Scientist: The target is the bacterial RQC P-site tRNA stabilizing factor, or possibly one domain of it: MRLDKFLKVSRLLKRRSIASEACSLDRIKVNGLISKAGKQLKPGDIITLRYGEKDMSFKVLIIPEKDVNKEESGNLYEFVDTQS

The starting binder is a nanobody, numbered sequentially along its chain: QVQLVESGGGLVQAGGSLRLSCAASERTFSKYNMGWFRQAPGKEREFVAAILSIGGITDYADSVKGRFTISRDNNKNTISLQMNSLKPEDTAVYYCAASDYVVLFFRPEDFDHWGQGTQVTVSS

Where does it sit?

Colleague: Its CDR2 and CDR3 loops cover a basic target loop from Arg11 to Arg15, a helix bearing Ile18 and Glu21, and strands bearing Tyr51 and Met56. All structures and binding effects here are predictions from computer models, not measurements.

Scientist: Would the L52N+F106D candidate bind better or worse than the start?

Colleague: Better, by prediction, so it becomes the working design. In CDR2, Asn52 keeps leucine's contact with target Met56 but leaves Tyr51. In CDR3, Asp106 rests against Tyr51 as phenylalanine did and adds a hydrogen bond. That tyrosine may suit a polar partner, though neither edit is tested alone.

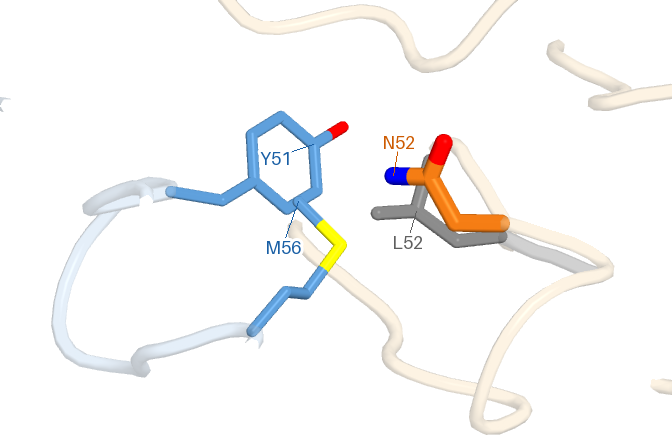
L52N near target Tyr51 and Met56, with the old side chain gray, the new one orange and target residues blue. Dashes in these pictures mark polar contacts in a single prediction; only those that persist from model to model count as bonds in the text.

Scientist: Is binding preserved with I54V+F105W?

Colleague: No, it's predicted to fall sharply. In CDR2, the shorter Val54 keeps target Phe79 but loses Phe58. In CDR3, Trp105 loses phenylalanine's contacts with Glu21 and Leu25 on the target helix. Either loss of packing could matter.

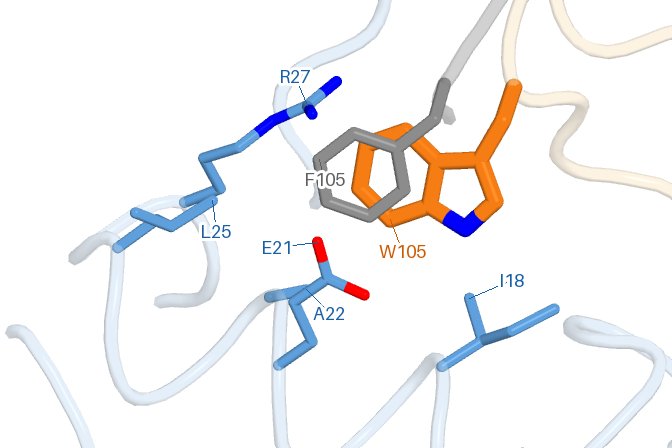
F105W beside target Ile18, Glu21, Ala22 and Leu25.

Scientist: Is T58I+L104I harmful or helpful?

Colleague: Harmful, in the model. Binder residue 58 only grazes target Tyr51 either way. In CDR3, Ile104 keeps leucine's packing on target Leu13 and backbone hydrogen bond to Arg27, and adds Ile18. These contacts don't explain the decline.

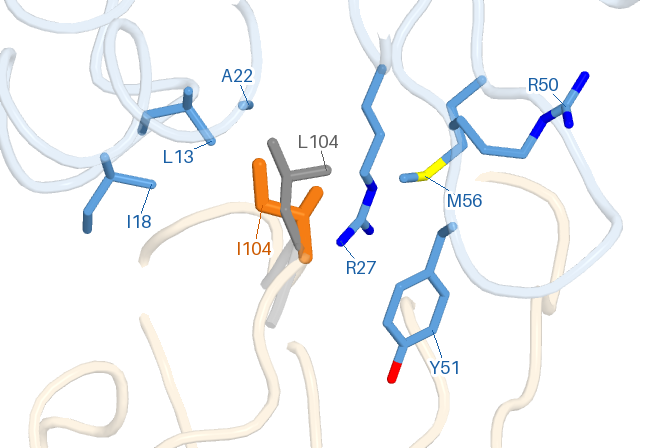
L104I among target Leu13, Ile18 and Arg27.

Scientist: True or false: D100A+L104M would outperform the working design.

Colleague: False, it's expected to do far worse. Binder Asp100 only brushed target Arg11, while Leu104 lay against Leu13. The candidate has no reliable pose, so I can't separate the lost charge from the more flexible methionine.

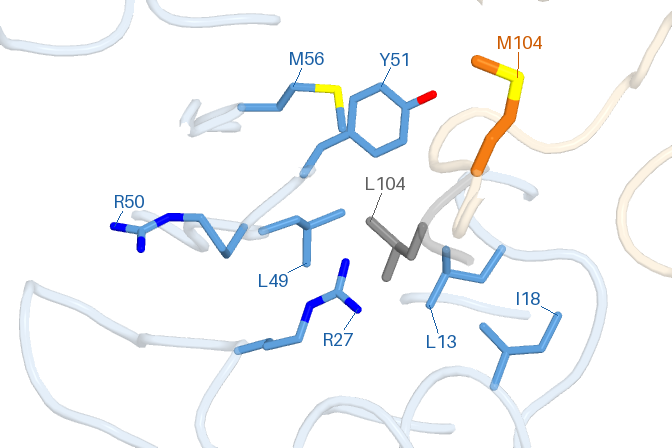
L104M laid onto the earlier pose, near target Leu13 and Arg27.

Scientist: Does L104I+D106F bind better or worse?

Colleague: Much worse, the prediction says. Ile104 again adds target Ile18. Phe106 still meets Tyr51, but its ring cannot make aspartate's hydrogen bond. That fits a preference for a polar residue at 106, although isoleucine may share the cost.

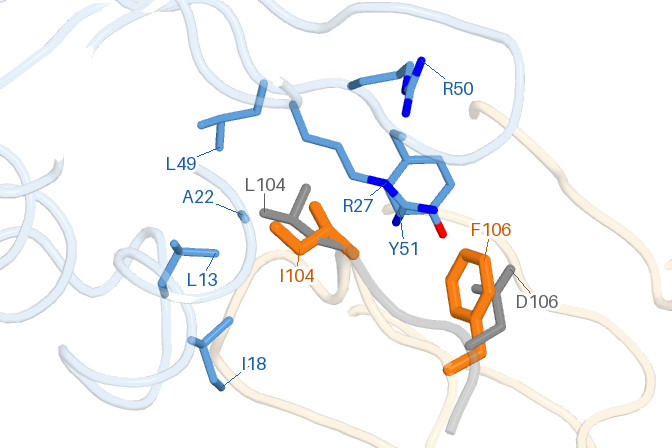
L104I+D106F with target Leu13, Ile18 and Tyr51.

Scientist: Does binding survive D59G?

Colleague: It's predicted to survive and improve, so this edit joins the working design. Asp59 in CDR2 pressed against target Tyr51, whereas glycine hardly reaches it. The contacts show no gain, but removing the side chain may relieve crowding or spare a charge from partial burial.

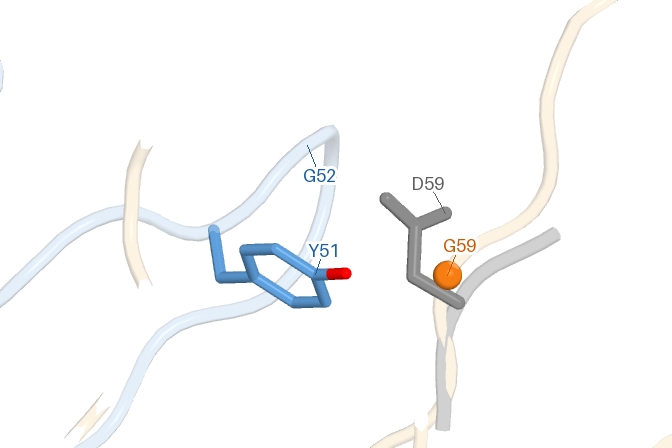
D59G beside target Tyr51 and Gly52.

Scientist: Does N52A+L104P help or harm?

Colleague: The computed harm is large, and no dependable pose emerges. Alanine shortens the side chain that met target Met56. Proline restricts the backbone where Leu104 bonded to target Arg27, which might distort CDR3.

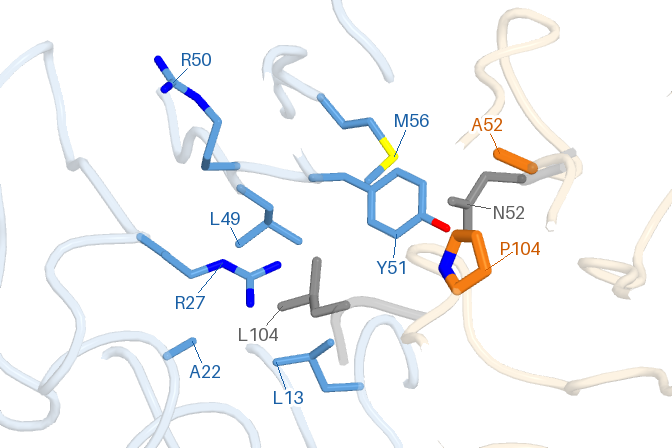
N52A+L104P laid onto the earlier pose, near target Leu13, Arg27 and Met56.

Scientist: True or false: I54M+T58I beats the working design.

Colleague: False, it's predicted to trail badly. Binder Ile58 now packs on target Tyr51, but neighboring Ile57 loses Lys54 and Met56. Binder Met54, like valine earlier, keeps target Phe79 and loses Phe58, suggesting isoleucine's shape is better at reaching both rings.

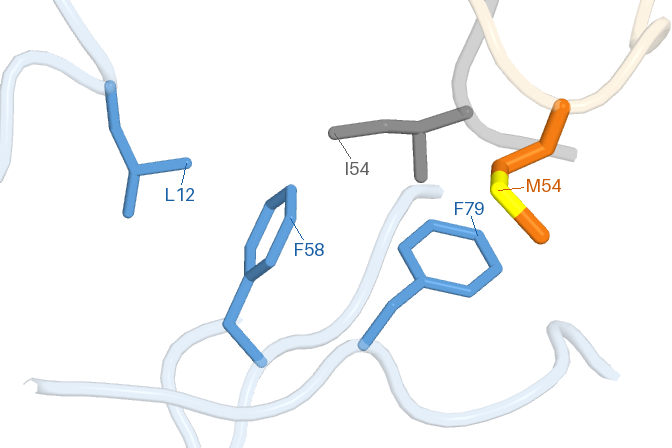
I54M near target Phe58 and Phe79.

Scientist: Would N52H+D106N be better or worse?

Colleague: Far worse, as modelled. His52 keeps target Met56 and adds Tyr51. Asn106 retains the hydrogen bond to Tyr51, so that bond alone is not enough. Binder Val102 also switches its backbone pairing from target Leu12 to Arg11. Histidine's bulk or the missing charge may shift the fit.

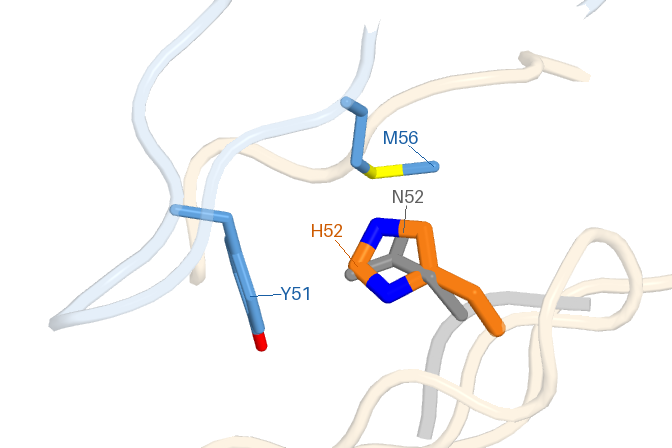
N52H beside target Tyr51 and Met56.

Scientist: Is binding maintained with N52D+L104F?

Colleague: No, a steep drop is predicted, without a trustworthy pose. Aspartate brings a charge to the position facing nonpolar target Met56, and phenylalanine brings a large ring to the one facing Leu13. Either could be unwelcome.

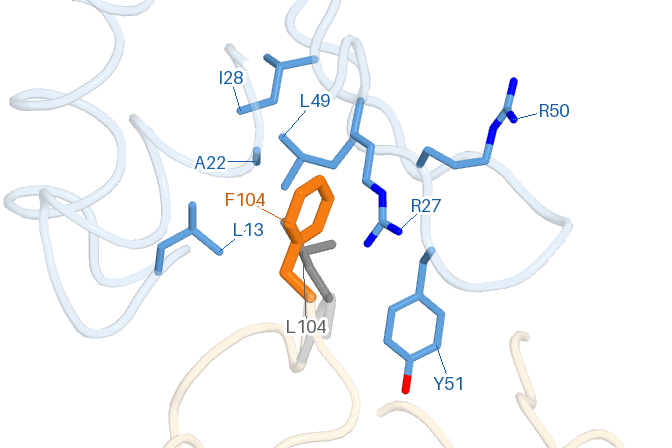
L104F among target Leu13, Arg27 and Tyr51.

Scientist: Is L104V alone harmful or helpful?

Colleague: Very harmful, by prediction, and the model cannot place the binder with confidence. Valine is hydrophobic too, but shorter and branched nearer the backbone. With the other replacements, this suggests the space by target Leu13 favors leucine's particular shape.

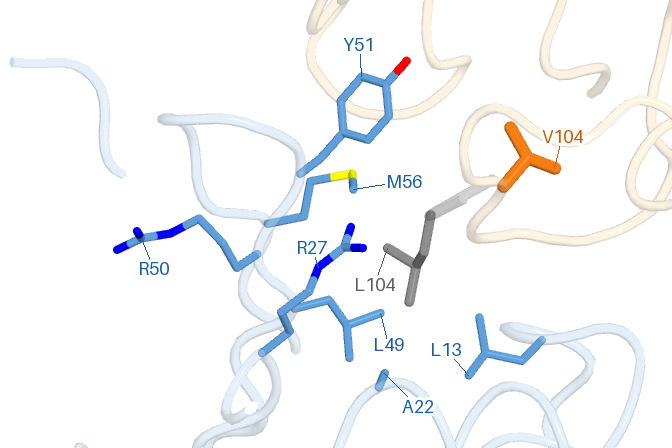
L104V laid onto the earlier pose, near target Leu13 and Arg27.

Scientist: True or false: F105I would come out ahead.

Colleague: False, it's expected to fall far behind. Ile105 keeps target Ile18, Glu21 and Ala22 but misses Leu25, as tryptophan did. Phenylalanine's flat ring seems to cover this helix more fully.

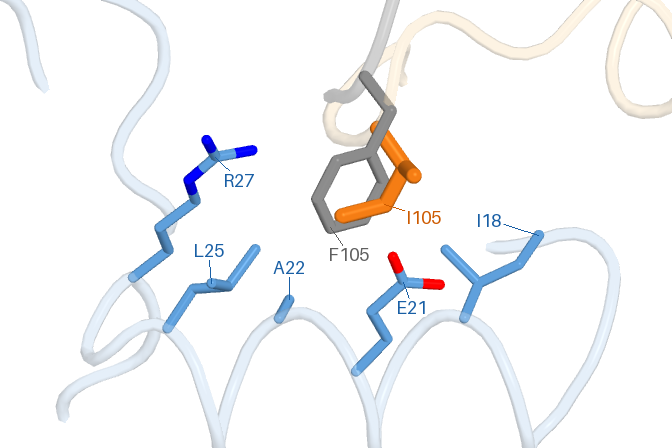
F105I against target Ile18, Glu21, Ala22 and Leu25.

Scientist: Is Y101L+V102Y a better or worse binder?

Colleague: Much worse, in the prediction. In CDR3, Tyr101 lay along target Arg11, Leu13 and Lys14, while Val102 paired backbones with Leu12 and touched Met56. Moving the ring along the loop may disrupt that fit, but there's no credible pose to check.

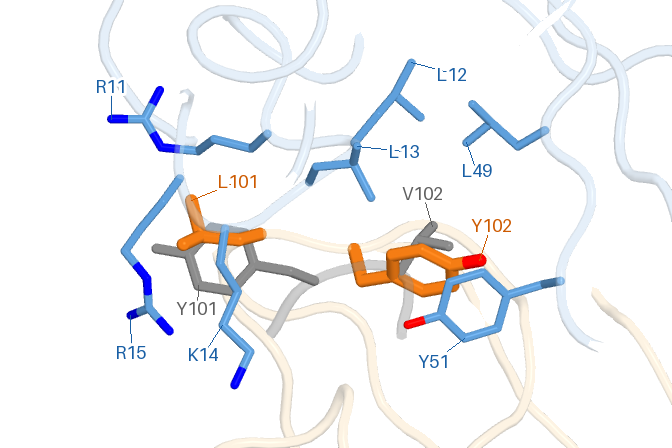
Y101L+V102Y near target Arg11, Leu12, Leu13 and Lys14.

Scientist: Is binding preserved with N52S+F105Y?

Colleague: No, modelled binding is greatly reduced. Ser52 scarcely reaches target Met56. Tyr105 keeps Ile18 and meets Leu13, but leaves Glu21, Ala22 and Leu25, perhaps to accommodate its hydroxyl. Binder Asp106 also loses target Tyr51. The two edits' effects can't be separated.

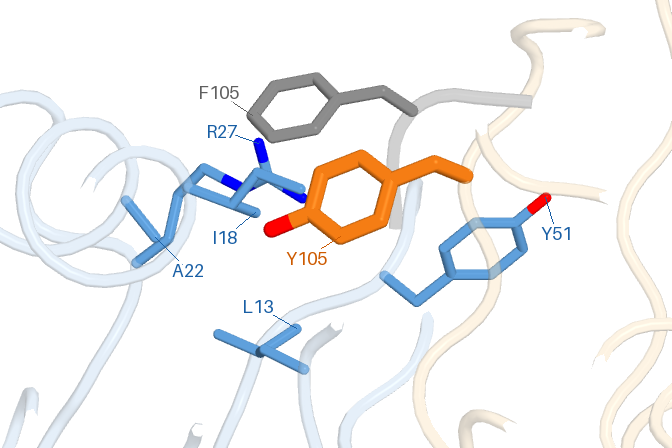
F105Y near target Leu13, Ile18 and Ala22, with the old binder laid onto the new pose.

Scientist: Is E109K helpful or harmful?

Colleague: Neither; it's predicted to be roughly neutral and isn't carried forward. Glu109 in CDR3 made a backbone hydrogen bond to target Lys14. Lysine loses that and sits near the similarly charged Arg15. The contacts don't explain this tolerance, though solvent exposure might soften the repulsion.

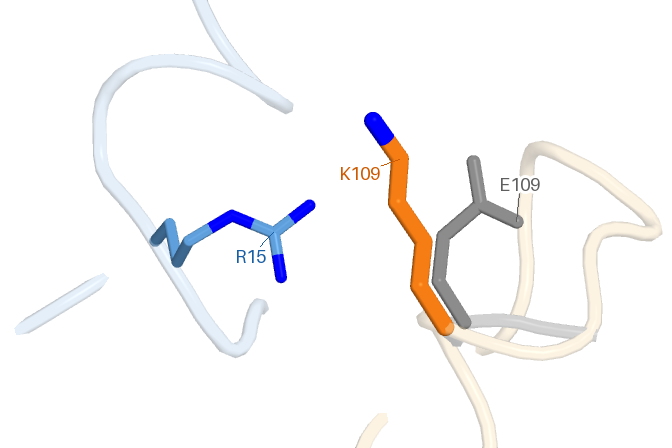
E109K beside target Arg15.

Scientist: True or false: L104F+F105L would outperform the working design.

Colleague: False, it's predicted to do far worse, with no convincing pose. The swap keeps the composition but changes which shape faces target Leu13 and which faces the helix. Hydrophobicity alone seems insufficient.

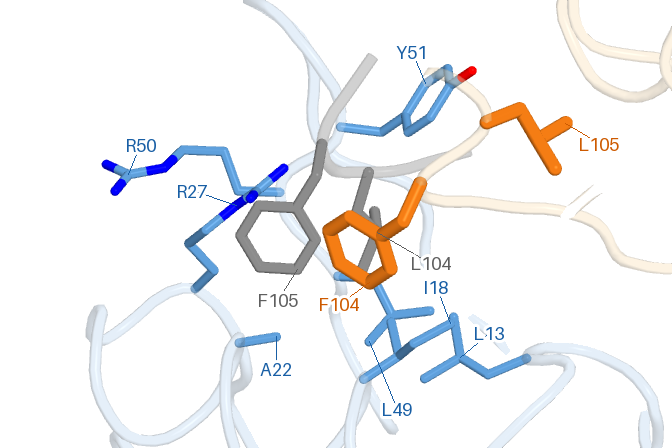
L104F+F105L among target Leu13, Ile18 and Ala22.

Scientist: Which design is best overall?

Colleague: The one carrying L52N+D59G+F106D, with a confidently modelled interface and far better predicted binding than the start: QVQLVESGGGLVQAGGSLRLSCAASERTFSKYNMGWFRQAPGKEREFVAAINSIGGITGYADSVKGRFTISRDNNKNTISLQMNSLKPEDTAVYYCAASDYVVLFDRPEDFDHWGQGTQVTVSS

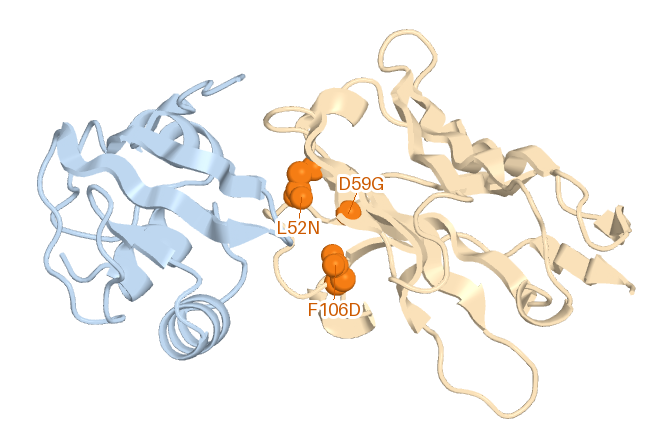
The final complex, with the target pale blue, the binder pale orange and the changed side chains as orange spheres.

Scientist: So what does this target want from a binder?

Colleague: The predictions favor closely fitted hydrophobic side chains in CDR3: Leu104 against target Leu13, and Phe105 across the helix from Ile18 to Leu25. Single edits support both. With weaker evidence, they favor keeping binder Tyr101 and Val102 along the target's basic loop, and Ile54 against target Phe58 and Phe79.

Around target Tyr51 and Met56, they favor small or polar binder residues: Gly59, plus Asn52 and Asp106, which are only supported as a pair. Binder Arg107, Asp110 and Asp112 form salt bridges with target Glu21, Arg15 and Lys14 respectively, though no edit tests them, and position 109 tolerates charge reversal.

Avoid reshaping positions 104 and 105, even conservatively, and don't assume an added contact helps: several candidates gain contacts and are still predicted to bind worse.